Minibinder design review: a bacterial 2Fe-2S ferredoxin-type domain-containing protein

The binder covers a surface of this ferredoxin-type protein made of loops, helical turns and a few strand residues. Threonines and hydrophobic side chains share it with several glutamates and arginines.

Target sequence: MPKIRILPLDREIDAQAGQTIMAAARDSGLYWPTTCGGQAICTTCLCRIEAGAENLDEIGRSELRTMTEERSEAMVRENNLRLACQARISGDVTVNKRGVRDD

Starting binder, a helical chain of 87 residues: HVRLARRAFLNYGEFVRGESPALAELARRSKKRFLEIVPPDDARLIRDYFYYQLGTAELEAKDDPALLAEITRVGARVKRVIERANQ

The predicted pose of the binder on its target:
Amino acid sequence: MPKIRILPLDREIDAQAGQTIMAAARDSGLYWPTTCGGQAICTTCLCRIEAGAENLDEIGRSELRTMTEERSEAMVRENNLRLACQARISGDVTVNKRGVRDD
Amino acid sequence: HVRLARRAFLNYGEFVRGESPALAELARRSKKRFLEIVPPDDARLIRDYFYYQLGTAELEAKDDPALLAEITRVGARVKRVIERANQ
Repeated sequence: MPKIRILPLDREIDAQAGQTIMAAARDSGLYWPTTCGGQAICTTCLCRIEAGAENLDEIGRSELRTMTEERSEAMVRENNLRLACQARISGDVTVNKRGVRDD
Repeated sequence: HVRLARRAFLNYGEFVRGESPALAELARRSKKRFLEIVPPDDARLIRDYFYYQLGTAELEAKDDPALLAEITRVGARVKRVIERANQ
């Protein structure tokens, strides 16, 4: 069963393969910052993948377009930035996102 | 408290703009987007946008320890104001 470690909160949660990072956090009782509710039209759910990026699906075209409205594609790729509402898990990952909290 | 939180967020954005030329355009776009979509009395969305901007500023400053420390220190002060509005 894939696990997600969420920093700086320092919480480890269970995820199901194919689940988005944000959906797994919500199922574990966490609030994940978002303004669009997971529609990939805002960047508020954006997180940095600190480990296990190979265990996520490829960044989507719409996902990348949304992030590059505010930053370069190089910044996105070099720092492993993903929208938590879009990034689907196939194995263990560690993510960094300020503002994730118990709900 | 929400009016103070909104003012604190906007002031933090101007601080980041002045302290990080590499983030100047991002900070400008983030402010414009914030003013368009976050209601002035929505303390939760103000907090969400603050954490987004803080994380972005810290990432941009990651290779400049003095700048990173200053961004984080000022951000901690703003965080206290914003969290109070969210109880």

All structures and binding effects described here are inferred by computation, and none has been measured. Each candidate is built on and compared with the template, the best design so far, and its changes carry forward only if it becomes the new template. Changed positions always belong to the binder.

1. The first candidate changes T to K at position 56, in helix 3, where the threonine grazes target R71. The change is predicted to be severely damaging. No reliable bound arrangement emerges, possibly because a long, positive side chain crowds and repels the arginine.

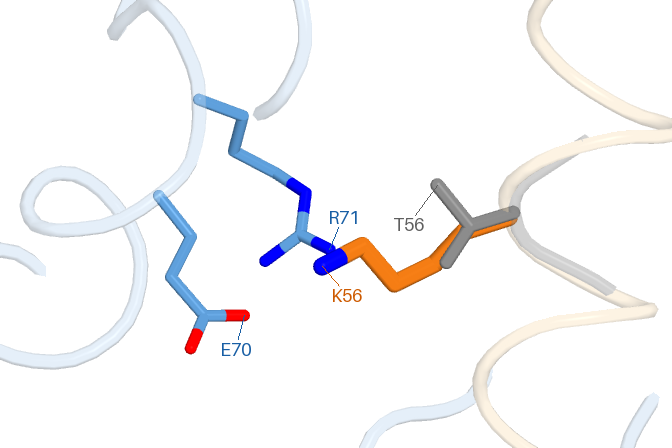
T to K at position 56, overlaid on the template's pose near target E70 and R71, with the old side chain gray, the new one orange and target residues blue. The close-ups each come from a single predicted structure, whose polar contacts are dashed; the text follows the consensus of the predictions, so the two can differ.

2. L to E at position 59 replaces a helix 3 leucine resting against target M75, N79 and L81. Predicted affinity decreases sharply, and the binder cannot be placed with confidence. This largely hydrophobic patch probably accommodates a charge poorly.

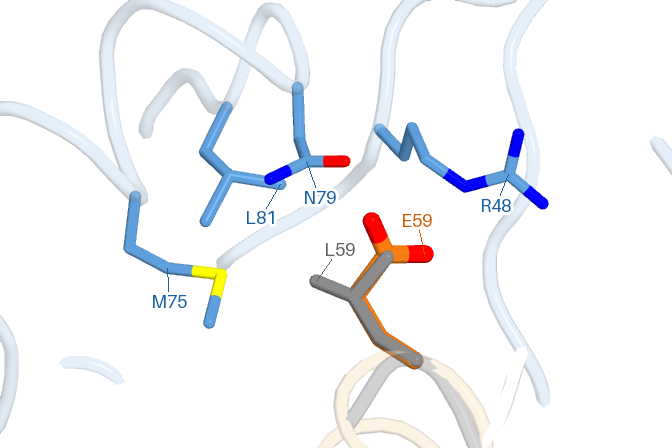
L to E at position 59, overlaid on the template's pose, with target R48, M75, N79 and L81.

3. Y to I at position 52 removes a helix 3 tyrosine that hydrogen-bonds to target T43, E70 and R71 and also contacts target T44 and L46. The candidate is a better predicted binder and becomes the template. I52 touches only target T44, and binder L45 leaves target T35, but binder R33 gains a salt bridge to target E69, and binder R33 and Y49 both engage target E70. The smaller side chain may let its neighbours settle against the target.

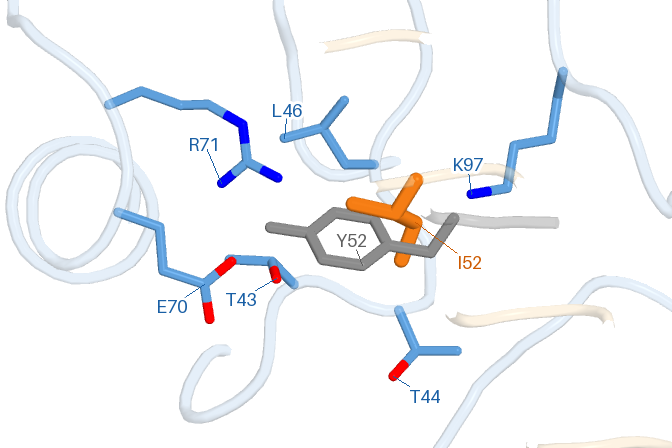
Y to I at position 52, with target T43, T44, L46, E70, R71 and K97.

4. In helix 2, S to Q at position 30 lengthens a side chain that scarcely reaches target E70. This is predicted to boost binding and is carried forward. Q30 lies against that glutamate, and binder I37 gains contact with target T35. The extra reach probably fills a gap.

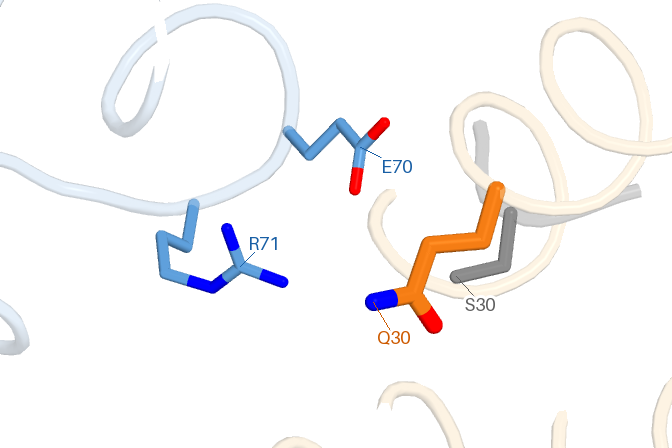
S to Q at position 30, with target E70 and R71.

5. L to A at position 26 shortens a helix 2 residue lying against target R71. The change is predicted to be tolerated, but is not kept. A26 only brushes target E70, and binder Y51 leaves target G99. New contacts from binder R29 and E60 may compensate.

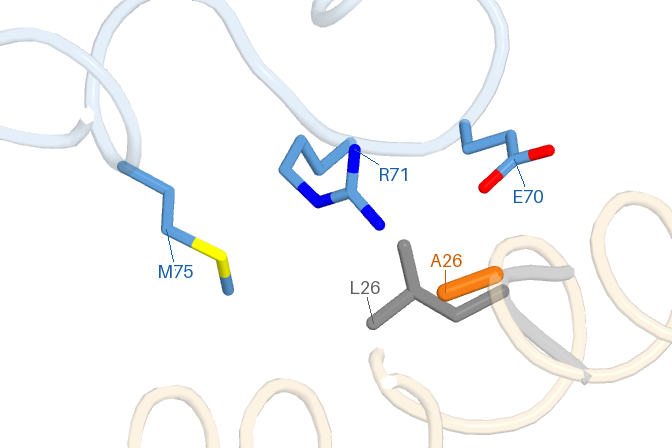
L to A at position 26, with target E70, R71 and M75.

6. This candidate combines E to R at position 58 in helix 3 with E to R at position 83 in helix 4. The glutamates form salt bridges with target R98 and R101, respectively. It is a far poorer predicted binder, with no dependable pose. Repulsion between arginines is a likely cause, though the two changes cannot be separated.

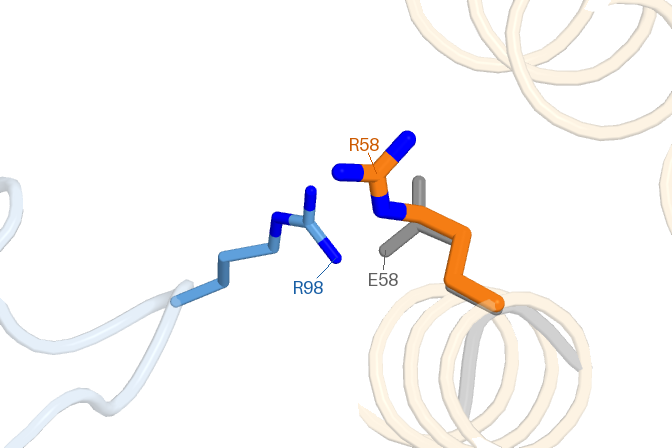
E to R at position 58, overlaid on the template's pose, with target R98.

7. D to S at position 42 alters a loop residue with no lasting target contact. Predicted affinity increases, and the serine joins the template. It makes no lasting contact either, so the contacts do not explain the gain.

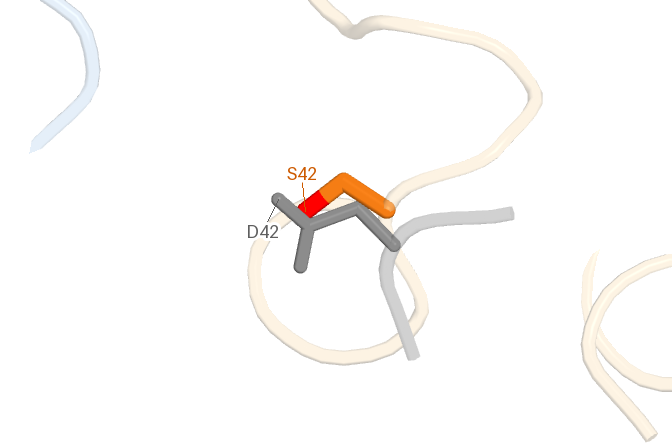
D to S at position 42, with no target residue near enough to draw.

8. Y to F at position 49, in helix 3, removes the hydroxyl from a tyrosine hydrogen-bonded to target E70. This is predicted to diminish binding. F49 meets target T35 instead, while binder L26 and R33 lose their packing against target R71 and E70, respectively. The hydrogen bond may help hold this region together.

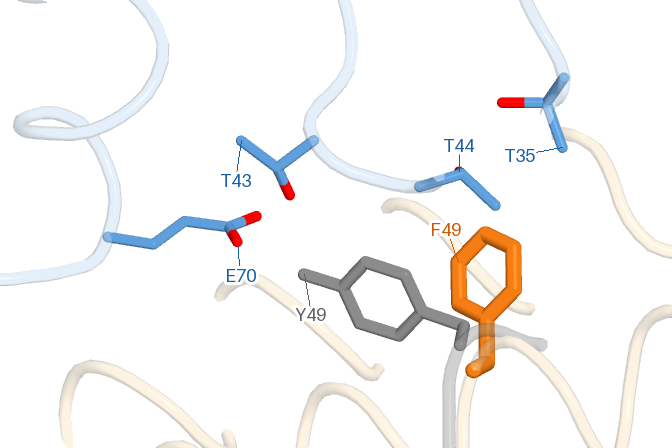
Y to F at position 49, with target T35, T43, T44 and E70.

9. R to Y at position 29 replaces a helix 2 arginine that hydrogen-bonds to the backbone of target T68 and leans on target E70. The result is a poorer predicted binder. Y29 only skims target E69, binder Q30 leaves target E70, and binder R44 loses its hydrogen bond to target Y31. A flexible, positive side chain seems better suited to this acidic stretch.

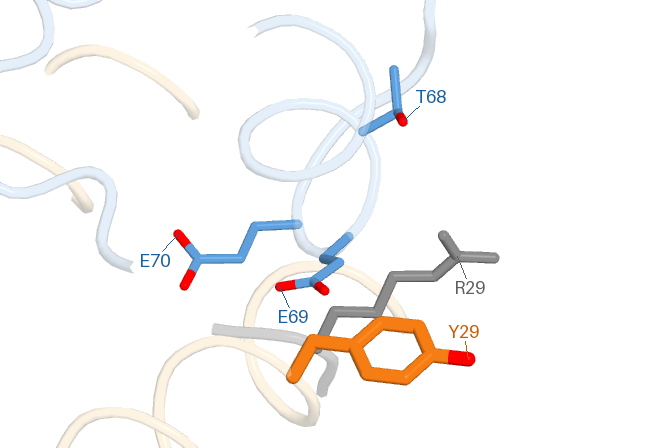
R to Y at position 29, with target T68, E69 and E70.

10. I to F at position 52 comes with G to D at position 55, both in helix 3. The isoleucine contacts target T44, and the glycine grazes target R98. Together they are predicted to be strongly damaging, although F52 contacts target T43, L46, E70 and R71 and D55 forms a salt bridge with target R98. Binder L26, Q30 and Y49 lose contacts with target E70 or R71, so the ring may displace its neighbours, but the aspartate could also be responsible.

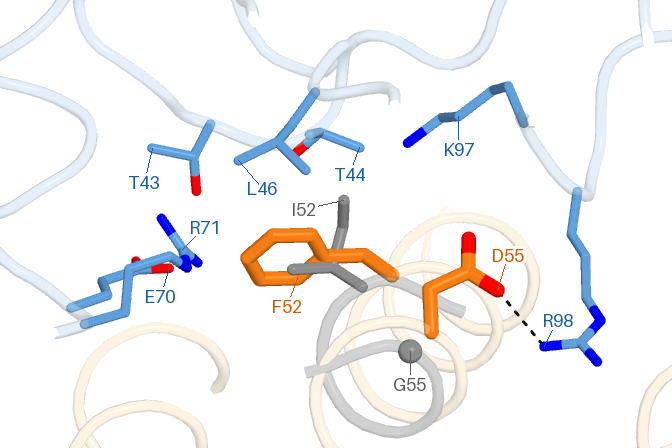
I to F at position 52 and G to D at position 55, with target T43, T44, L46, E70, R71, K97 and R98.

11. Y to L at position 51 exchanges a helix 3 ring lying across target R98 and G99. Predicted affinity is essentially unchanged, and the template stays. L51 retains only target R98, which binder L54 no longer contacts. The ring itself appears dispensable.

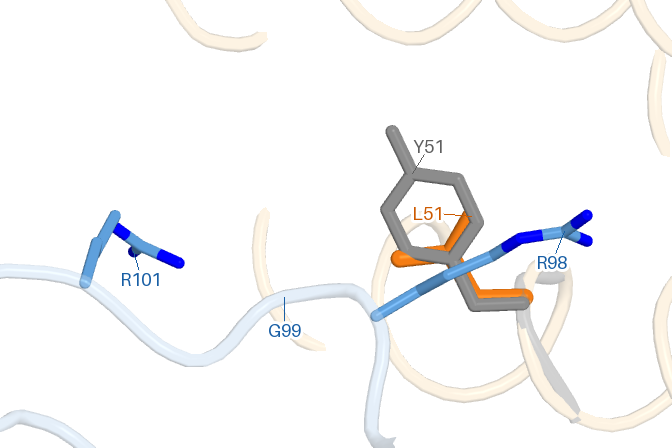
Y to L at position 51, with target R98, G99 and R101.

12. Q to K at position 30 puts a charge where glutamine rests against target E70. Predicted affinity decreases. K30 forms a salt bridge with that glutamate but also sits near target R71, whose repulsion may outweigh the attraction.

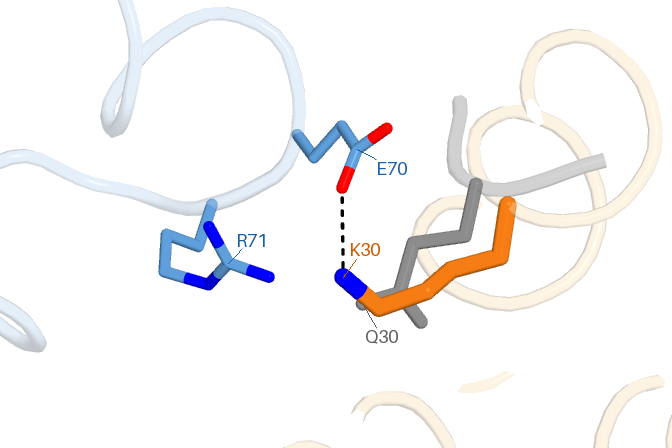
Q to K at position 30, with target E70 and R71.

13. Y to F at position 49 is paired with E to G at position 58. The old residues provide a hydrogen bond to target E70 and a salt bridge to target R98. The pair is predicted to diminish binding greatly, leaving the pose uncertain. The phenylalanine alone costs less in candidate 8, suggesting that glycine adds harm by removing the bridge or loosening helix 3.

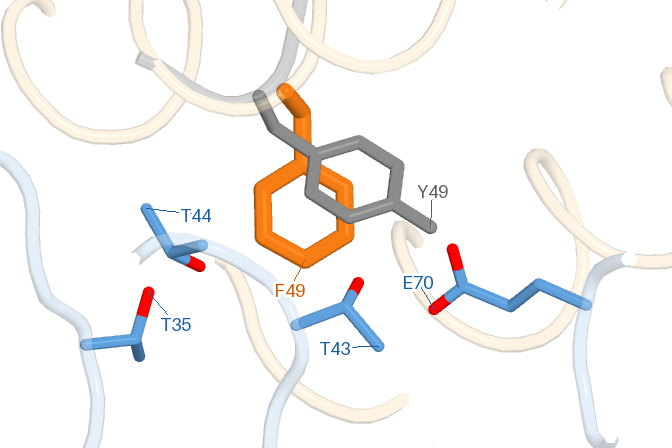
Y to F at position 49, overlaid on the template's pose, with target T35, T43, T44 and E70.

14. E to D at position 60 shortens a helix 3 residue in marginal contact with target M75. The change is predicted to be damaging. D60 keeps that marginal contact, binder R33 gains salt bridges to target E69 and E70, and binder R44 loses its hydrogen bond to target Y31. These distant shifts offer no clear explanation.

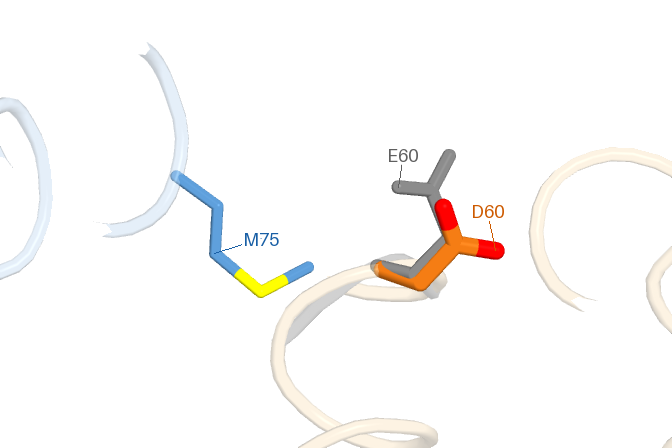
E to D at position 60, with target M75.

15. R to W at position 44, early in helix 3, replaces an arginine that both lies against and hydrogen-bonds to target Y31. This candidate is a poorer predicted binder. W44 merely brushes target Y31 and R101, so the bulky ring apparently replaces neither interaction.

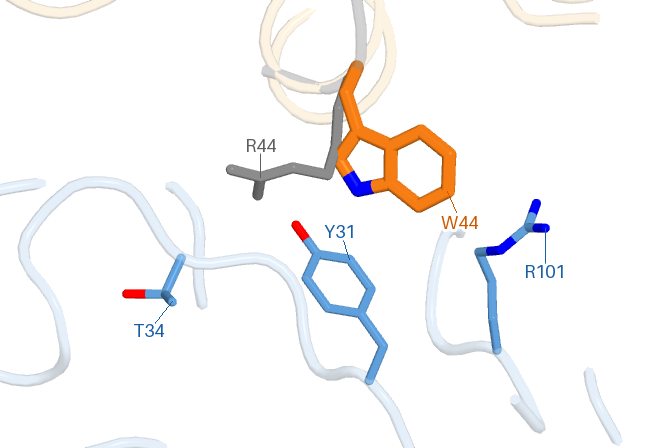
R to W at position 44, with target Y31, T34 and R101.

16. R to F at position 44 substitutes a smaller ring for the same partner of target Y31. Predicted affinity decreases, despite new contacts from binder R33 and I37. F44 rests on the tyrosine without hydrogen-bonding to it, which points to that bond as the likely loss with both rings.

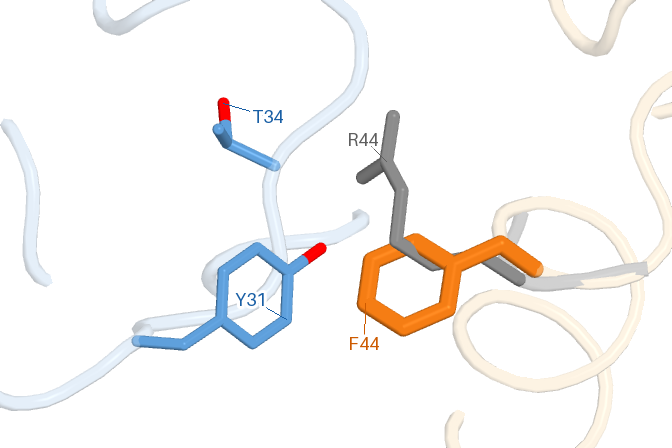
R to F at position 44, with target Y31 and T34.

17. L to Q at position 54 introduces a polar group where helix 3 presses against target R98. It is predicted to diminish binding. Q54 hydrogen-bonds to the arginine, but a bond competing with water may be worth less than the leucine's packing.

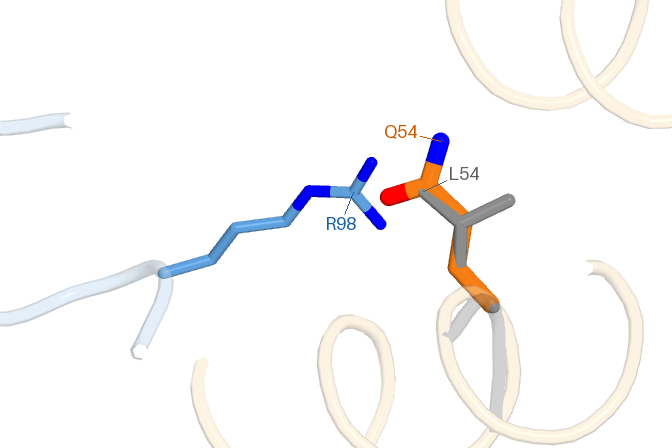
L to Q at position 54, with target R98.

18. D to N at position 48 neutralizes a helix 3 aspartate that hydrogen-bonds to target Y31 and sits against target Y31, P33 and T44. The change is predicted to be damaging. N48 keeps the hydrogen bond but not the packing with target Y31, and binder R44 loses its own bond to that tyrosine. The negative charge may help position binder R44.

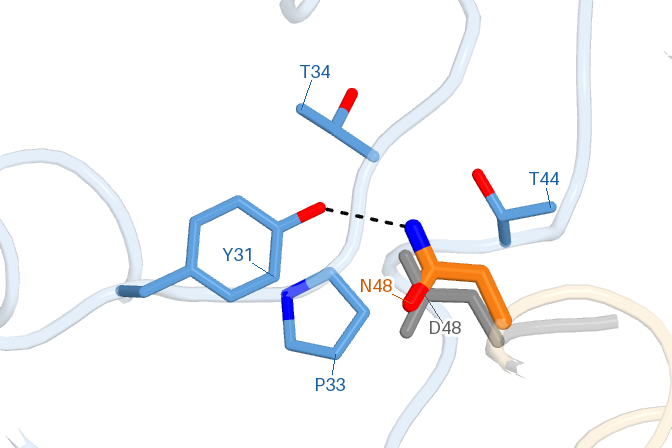
D to N at position 48, with target Y31, P33, T34 and T44.

19. R to I at position 47 accompanies T to S at position 56, both in helix 3. The arginine lies against the like-charged target R101, while the threonine now hydrogen-bonds to target R71 and contacts target M75. The pair is predicted to be advantageous and is kept. I47 has no lasting target contact, S56 retains the hydrogen bond, and binder D48 gains a salt bridge to target R101. Relief of repulsion is plausible, though neither change is tested alone.

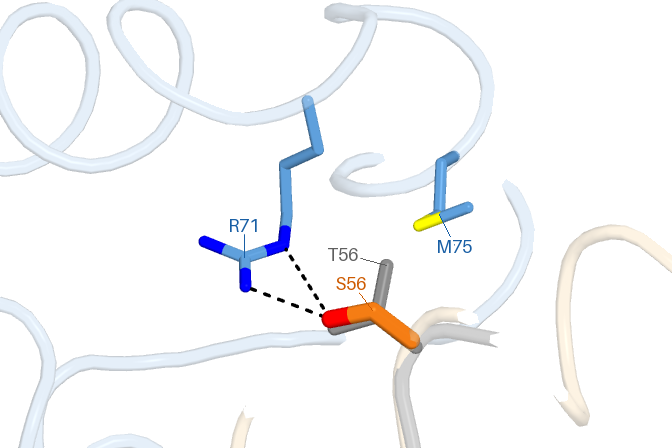
T to S at position 56, with target R71 and M75.

Candidate 19 is the best design overall, a far better predicted binder than the start, with a confidently modelled interface. It carries Q30, S42, I47, I52 and S56.

Final sequence: HVRLARRAFLNYGEFVRGESPALAELARRQKKRFLEIVPPDSARLIIDYFYIQLGSAELEAKDDPALLAEITRVGARVKRVIERANQ

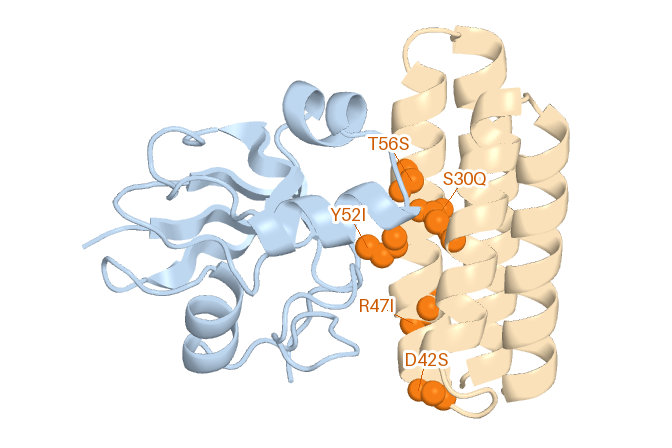
The final complex, with the target pale blue, the binder pale orange and side chains that differ from the start as orange spheres.

The predictions favor an interface carried by binder helix 3. It needs R44 and D48 to hydrogen-bond to target Y31, the Y49 hydroxyl for target E70, hydrophobic L54 and probably acidic E58 beside target R98, and hydrophobic L59 against target M75 and L81. Position 52 does best with the compact isoleucine, and position 56 accepts a small hydroxyl side chain. In helix 2, positive R29 and neutral Q30 suit the surface around target E70. Serine is preferred to aspartate at loop position 42, while positions 26 and 51 allow some latitude.

The same predictions argue against positive charges near target R71, R98 and R101, an acid at binder position 59, and aromatic rings at binder positions 29, 44 and probably 52. An added hydrogen bond or salt bridge is not enough on this surface, and should be weighed against nearby charges and the contacts it displaces.